Researcher: The target is the toluene tolerance protein from Ectothiorhodospiraceae: MRFLRLQSLLLLMSAALAFGAVAQANPGDPVEVVQTSANRVLQLLRDNEDRLNSDSRFVYDLVEEEILPLVDVEGMSRLILARHWRTATPEQRERFVEAFTDTMVRAYAGQLAEHADKRIIVNERRSRTDGNRASVATEIVVGQGRPNIPVVYDLRVVDGKWKAFNLTVESWSLVTNFRTSFGNEIESARSEAEGLENLIQRLERRDGALVEEAVGS

The starting design is a 64-residue minibinder: SILDDYDDDDKEERRMLLRHANPHPSEKGIEFQNTLMKILMGDDNVEIEDEDIKLYVFIVLSFL

Where do they meet?

Modeller: The binder's first helix lies against a partly charged patch around the target's Leu79, Arg133 and Arg156. Its second runs past the target's Trp172 and Phe178 toward Arg202, and its third occupies a largely hydrophobic region around the target's Met104, Tyr108 and Leu167. All structures and binding outcomes here are computed estimates, not measurements. Each step mutates the working design, the best binder so far, and is compared with it.

Researcher: What does isoleucine in place of Gln33 do?

Modeller: Predicted affinity stays about level, so glutamine remains. In the second helix, it hydrogen-bonds to the target's Trp172 and Ser181. Isoleucine cannot make those bonds and only rests against the target's Asn177, which suggests they add little net benefit.

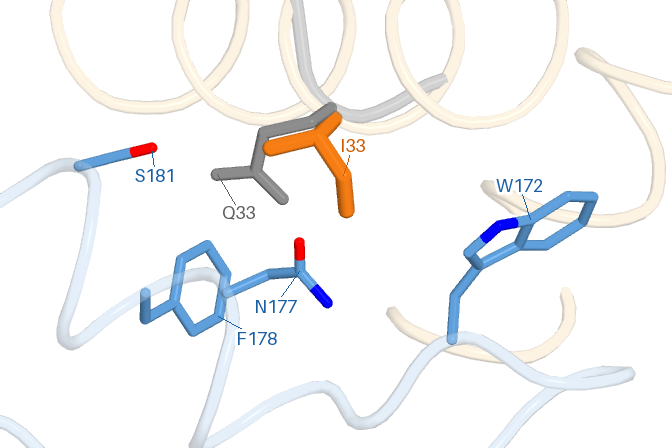
Isoleucine in place of Gln33 near the target's Trp172, Asn177 and Ser181, with the old side chain gray, the new one orange and target residues blue. The close-ups each come from a single predicted structure, whose polar contacts are dashed; the description keeps to bonds found in a majority of the models.

Researcher: And serine in place of Met37, a turn along?

Modeller: That is predicted to bind worse and is dropped. Methionine lies against the target's Phe178, Ser181 and Phe182, whereas serine just grazes Ser181. The binder's Gln33 also loses its hydrogen bonds. A short polar side chain probably leaves the aromatic patch uncovered.

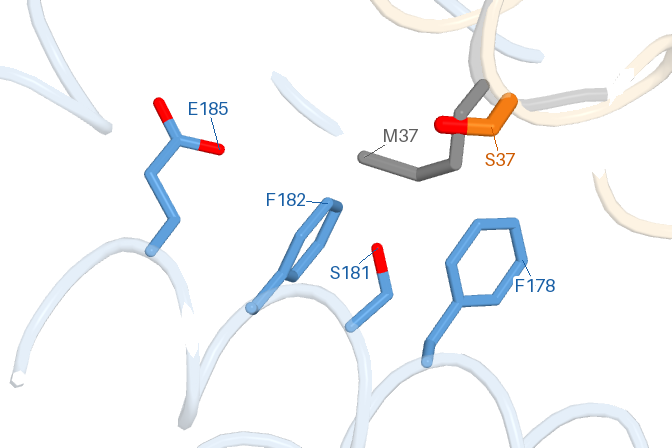
Serine in place of Met37, with the target's Phe178, Ser181 and Phe182.

Researcher: What about methionine in place of Phe63, in the third helix?

Modeller: The prediction hardly moves, and phenylalanine stays. Its ring reaches target residues including Val71, Met76, Tyr153 and Leu174, while methionine retains only Ala164 and Leu167. New packing by the binder's Phe58 and Val60 may compensate.

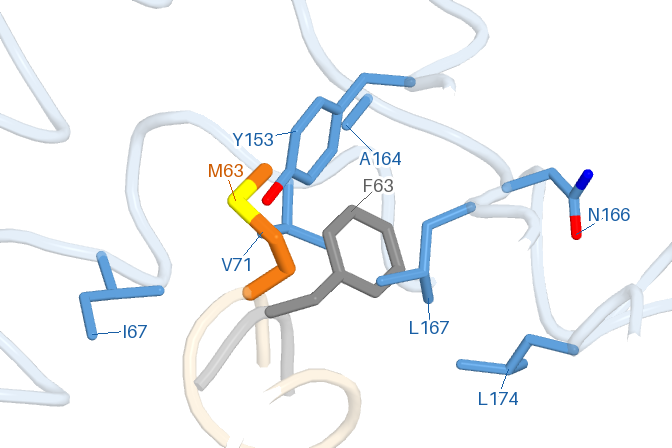
Methionine in place of Phe63, with the target's Val71, Tyr153, Ala164 and Leu167.

Researcher: In the first helix, how does glutamine in place of Glu13 fare?

Modeller: It ties in silico and is not kept. Glutamate forms salt bridges with the target's Arg133 and Arg156. Neutral glutamine gives these up but preserves the packing and hydrogen-bonds to Arg133, which may be enough.

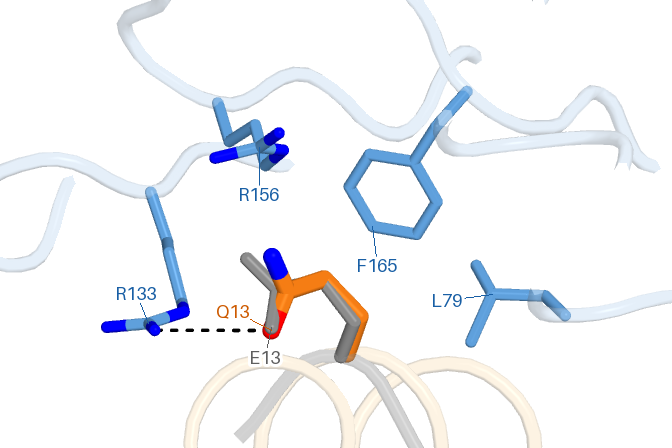
Glutamine in place of Glu13, with the target's Arg133 and Arg156.

Researcher: What happens with valine in place of Leu64, at the binder's C-terminus?

Modeller: Predicted binding is much the same, so leucine stays. It only brushes a hydrophobic pocket that includes the target's Ile67, Met104 and Leu174. The smaller valine settles against the target's Met76 and Met104 without evident benefit.

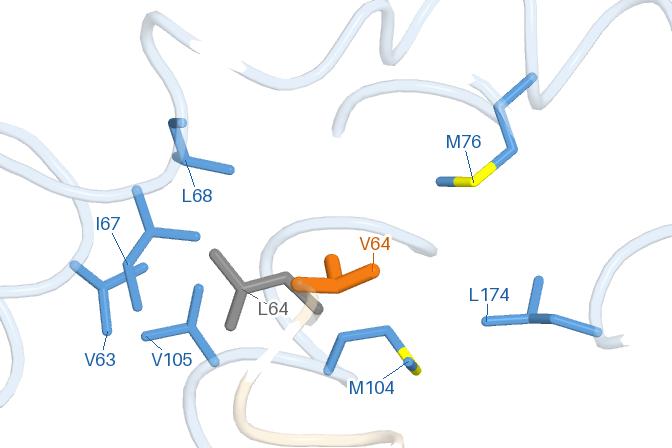
Valine in place of Leu64, with the target's Met76, Met104 and Leu174.

Researcher: And phenylalanine in place of Leu64?

Modeller: Predicted affinity rises, and Phe64 enters the working design. Where leucine sat loosely, the ring fits against the target's Met76, Phe100, Met104 and Leu174. Valine also reached the methionines, so the gain plausibly comes from filling more of the pocket.

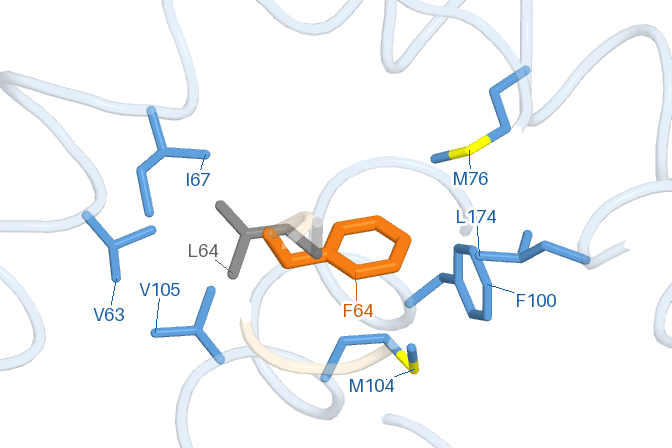
Phenylalanine in place of Leu64, with the target's Met76, Phe100, Met104 and Leu174.

Researcher: What about aspartate in place of Leu40, together with glutamine in place of Met41?

Modeller: Predicted affinity falls sharply, and both are discarded. In the second helix, Leu40 contacts the target's Thr103, Met104 and Phe178, and Met41 lies along the target's Leu199, Arg202 and Leu203. Aspartate instead forms a salt bridge with Arg202, which glutamine scarcely reaches. The charge pair apparently cannot replace so much nonpolar packing, though neither mutation can be blamed alone.

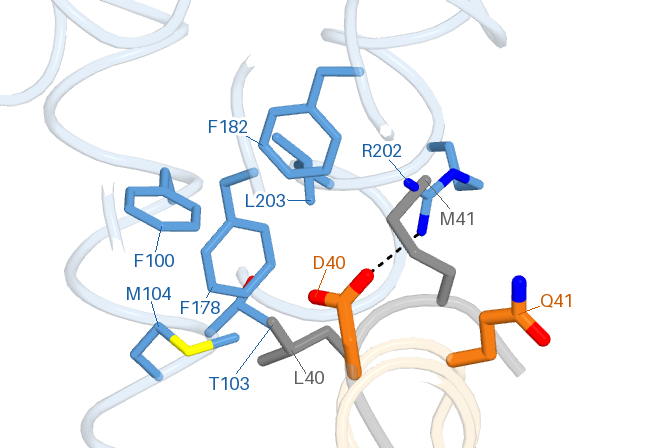
Aspartate in place of Leu40 and glutamine in place of Met41, with the target's Met104, Phe178 and Arg202.

Researcher: How about aspartate in place of Leu3 and isoleucine in place of Leu61?

Modeller: The pair makes no clear difference in silico and is set aside. Position 3, in the opening loop, has no lasting target contact either way. In the third helix, isoleucine loses the target's Ala107 but keeps Met104 and Tyr108, consistent with a conservative hydrophobic swap.

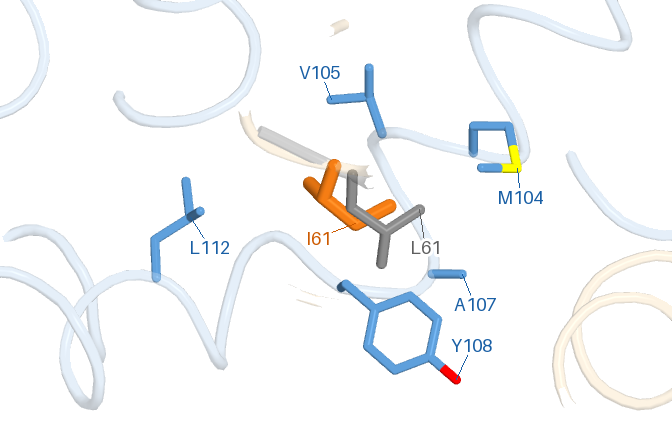
Isoleucine in place of Leu61, with the target's Met104, Ala107 and Tyr108.

Researcher: And tyrosine in place of Arg19, with glutamine in place of Ile39?

Modeller: This step is expected to hurt, so neither is kept. Tyrosine removes a first-helix positive charge near the target's Arg128 but finds no stable partner. Position 39, in the second helix, keeps its backbone hydrogen bond to the target's Arg206. The binder's Met41 slips off the target's Leu199, but the contacts do not clearly explain the decline.

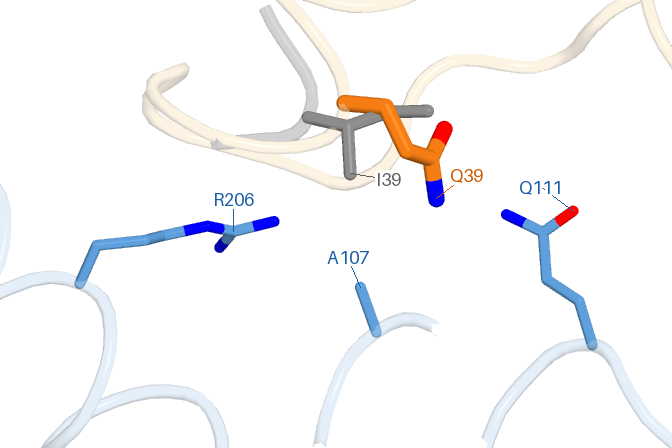
Glutamine in place of Ile39, with the target's Ala107, Gln111 and Arg206.

Researcher: What comes of leucine in place of Met41 and phenylalanine in place of Leu61?

Modeller: Predicted affinity holds steady, and the working design stands. Leucine keeps methionine's contacts and adds the target's Glu185, while phenylalanine meets the same target residues as Leu61. Both positions seem to accept another sizeable hydrophobic side chain.

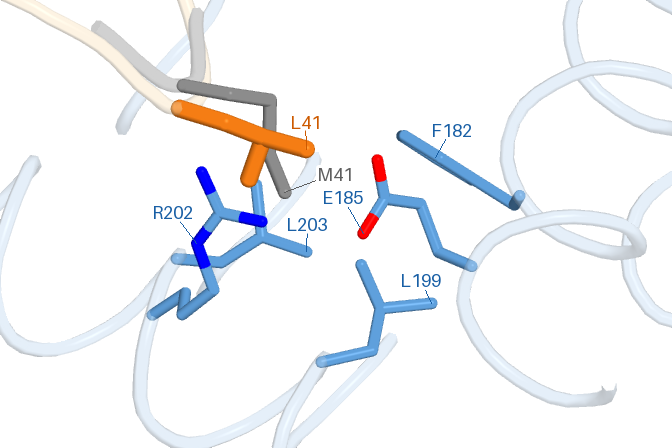
Leucine in place of Met41, with the target's Glu185, Leu199, Arg202 and Leu203.

Researcher: What about serine in place of Leu40 and tyrosine in place of Phe58?

Modeller: The pair underperforms in silico and is dropped. Serine still touches the target's Phe178 but loses Thr103 and Met104. In the third helix, tyrosine adds contact with the target's Tyr108 and Gln111 and a hydrogen bond to the backbone of its His115. Lost packing at position 40 could be responsible, but this step does not separate the mutations.

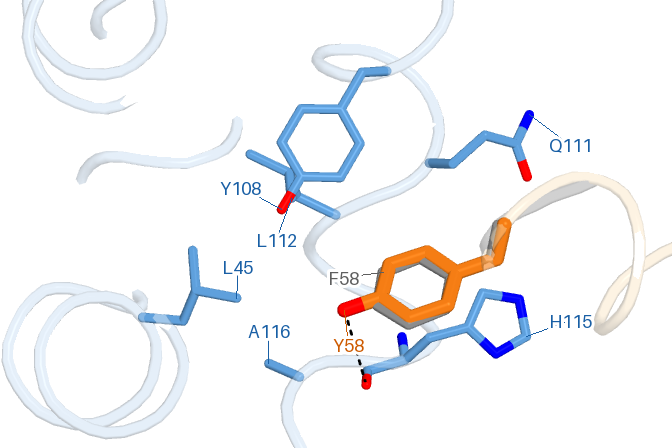
Tyrosine in place of Phe58, with the target's Tyr108, Gln111 and His115.

Researcher: And isoleucine in place of Leu17, with leucine in place of Phe32?

Modeller: That outperforms the working design in silico, and both carry forward. In the first helix, position 17 trades the target's Leu79 for Phe165 while keeping Asn166 and Val175. In the second, position 32 stays on the target's Trp172. The binder's Asn22 also gains a backbone hydrogen bond with the target's Ser171. The reshaped side chains may seat the helices better, though neither can take sole credit.

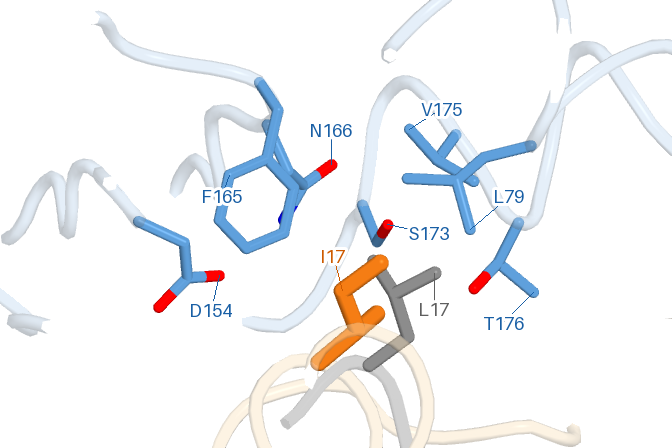
Isoleucine in place of Leu17, with the target's Leu79, Phe165, Asn166 and Val175.

Researcher: How does isoleucine in place of Arg14 do?

Modeller: It is predicted to bind better and joins the working design. This first-helix arginine only skims the target's Arg179, another positive residue, whereas isoleucine rests on the target's Leu79. The binder's opening loop gains contacts too, including a hydrogen bond from Tyr6 to that leucine's backbone. These gains probably outweigh some packing lost by the binder's Glu13 and Met16.

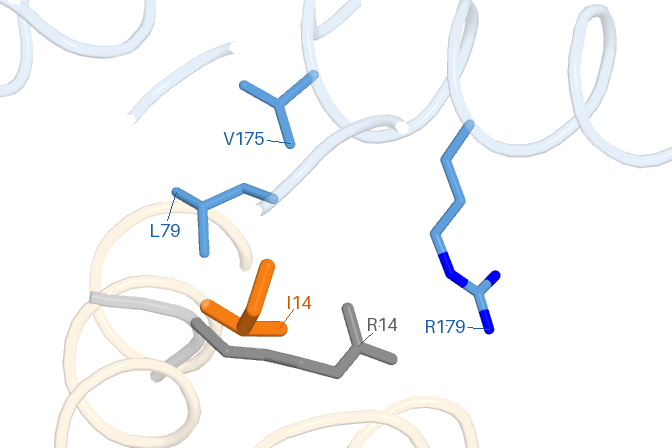
Isoleucine in place of Arg14, with the target's Leu79, Val175 and Arg179.

Researcher: What about isoleucine in place of Glu13, with serine in place of Leu40?

Modeller: Predicted binding is about unchanged, and neither is adopted. Isoleucine gives up the salt bridges to the target's Arg133 and Arg156 but reaches its Leu79. Serine loses leucine's packing and makes a backbone hydrogen bond with the target's Thr103. Gains around the first helix may offset a loss, or serine may cost little here. Either way, losing Leu40 is not always predicted to hurt.

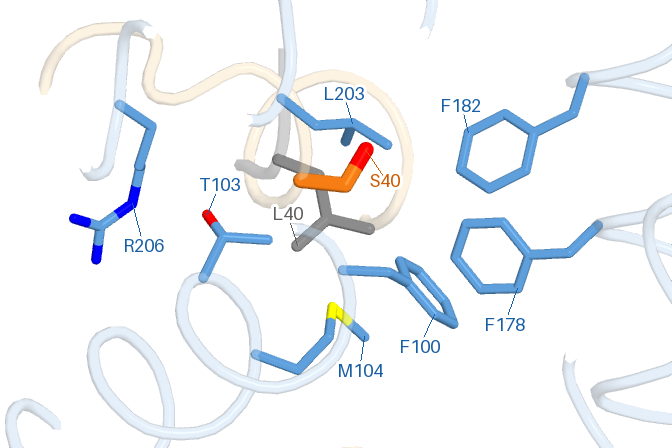
Serine in place of Leu40, with the target's Phe100, Thr103, Met104 and Phe178.

Researcher: And isoleucine in place of Met16?

Modeller: It comes out even in silico, so methionine remains. This first-helix position stays against the target's Arg133 and exchanges Ala134 and Phe165 for Asp154. Extra packing by the binder's Glu13 may balance the trade.

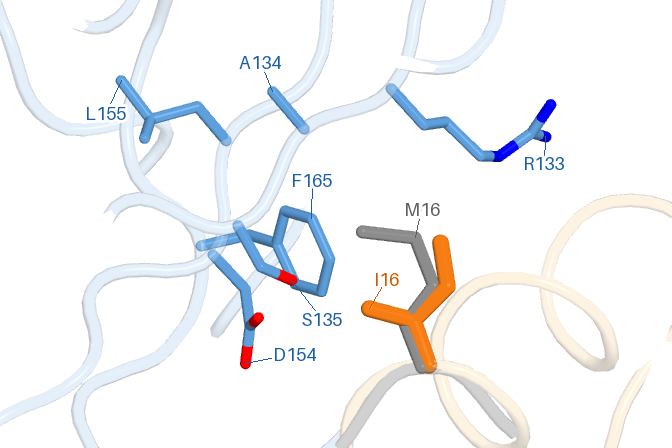
Isoleucine in place of Met16, with the target's Arg133, Asp154 and Phe165.

Researcher: What does tryptophan in place of Tyr6 do in the opening loop?

Modeller: It is expected neither to help nor to hurt, and tyrosine stays. Both rings lie against the target's Leu79 and Ala82 and donate a hydrogen bond to the Leu79 backbone, so they appear to do the same job.

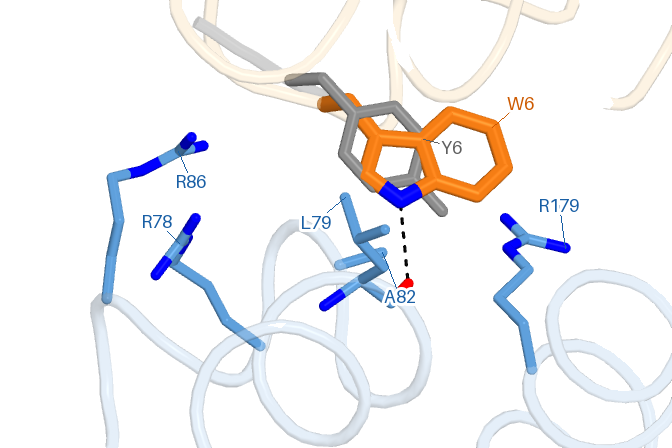
Tryptophan in place of Tyr6, with the target's Leu79, Ala82 and Arg179.

Researcher: And tryptophan in place of Phe64?

Modeller: Predicted affinity is similar, so phenylalanine is retained. Tryptophan keeps the target's Met76, Phe100 and Met104 and adds Val73 and Thr101, but loses Leu174. The pocket seems to accommodate the larger ring without rewarding it.

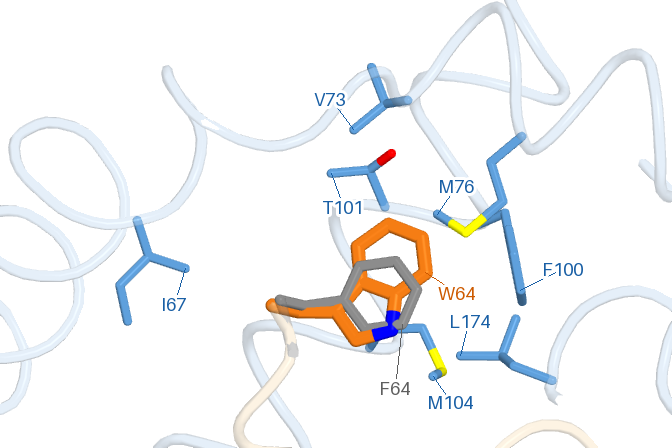
Tryptophan in place of Phe64, with the target's Val73, Met76, Phe100 and Met104.

Researcher: What about asparagine in place of His20?

Modeller: The prediction shows no real change, and histidine stays. In the first helix it touches the target's Ser135 and Val152, while the smaller asparagine keeps just Val152. The ring's extra reach appears to matter little.

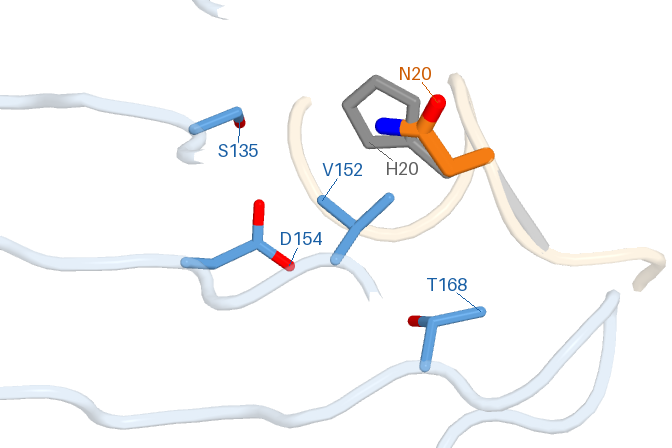
Asparagine in place of His20, with the target's Ser135 and Val152.

Researcher: Which design comes out best overall?

Modeller: The one with isoleucine in place of both Arg14 and Leu17, leucine in place of Phe32 and phenylalanine in place of Leu64. It is predicted to bind far better than the start, with a confidently modelled interface.

Its sequence is: SILDDYDDDDKEEIRMILRHANPHPSEKGIELQNTLMKILMGDDNVEIEDEDIKLYVFIVLSFF

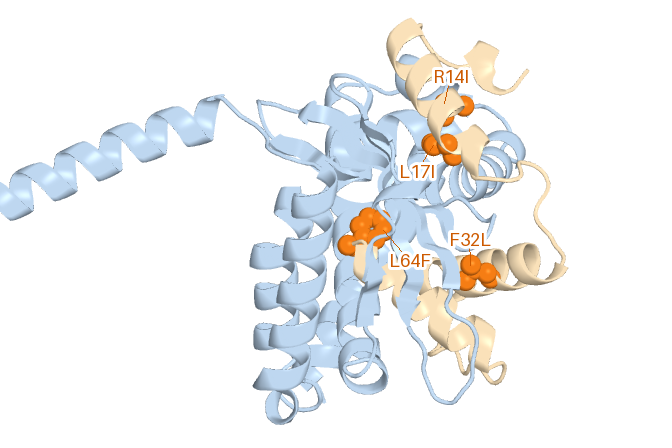
The whole final complex, with the target pale blue, the binder pale orange and side chains that differ from the start as orange spheres.

Researcher: So what does this target want from a binder?

Modeller: The predictions favor well-fitted hydrophobic side chains across the interface. Binder position 64 does best with an aromatic ring against the target's Met76, Phe100 and Met104, and phenylalanine is large enough. Isoleucine is favored at 14, against the target's Leu79, and the binder's Ile17 and Leu32 are favored as a pair.

In the second helix, the predictions favor sizeable nonpolar residues at 37, 40 and 41, covering the target's Phe178, Phe182, Met104 and Leu203. Serine at 37 is best avoided, as above all is aspartate at 40 with glutamine at 41. The evidence on serine at 40 is mixed, since it underperforms alongside the binder's Tyr58 but ties alongside its Ile13. Tyrosine at 19 with glutamine at 39 is also disfavored, for unclear reasons.

The binder's Leu55, Tyr56 and Ile59 contribute modelled packing but are never varied, while 61 and 63 tolerate the other hydrophobic residues tried. The salt bridges at 13 and hydrogen bonds at 33 can be given up at little predicted cost.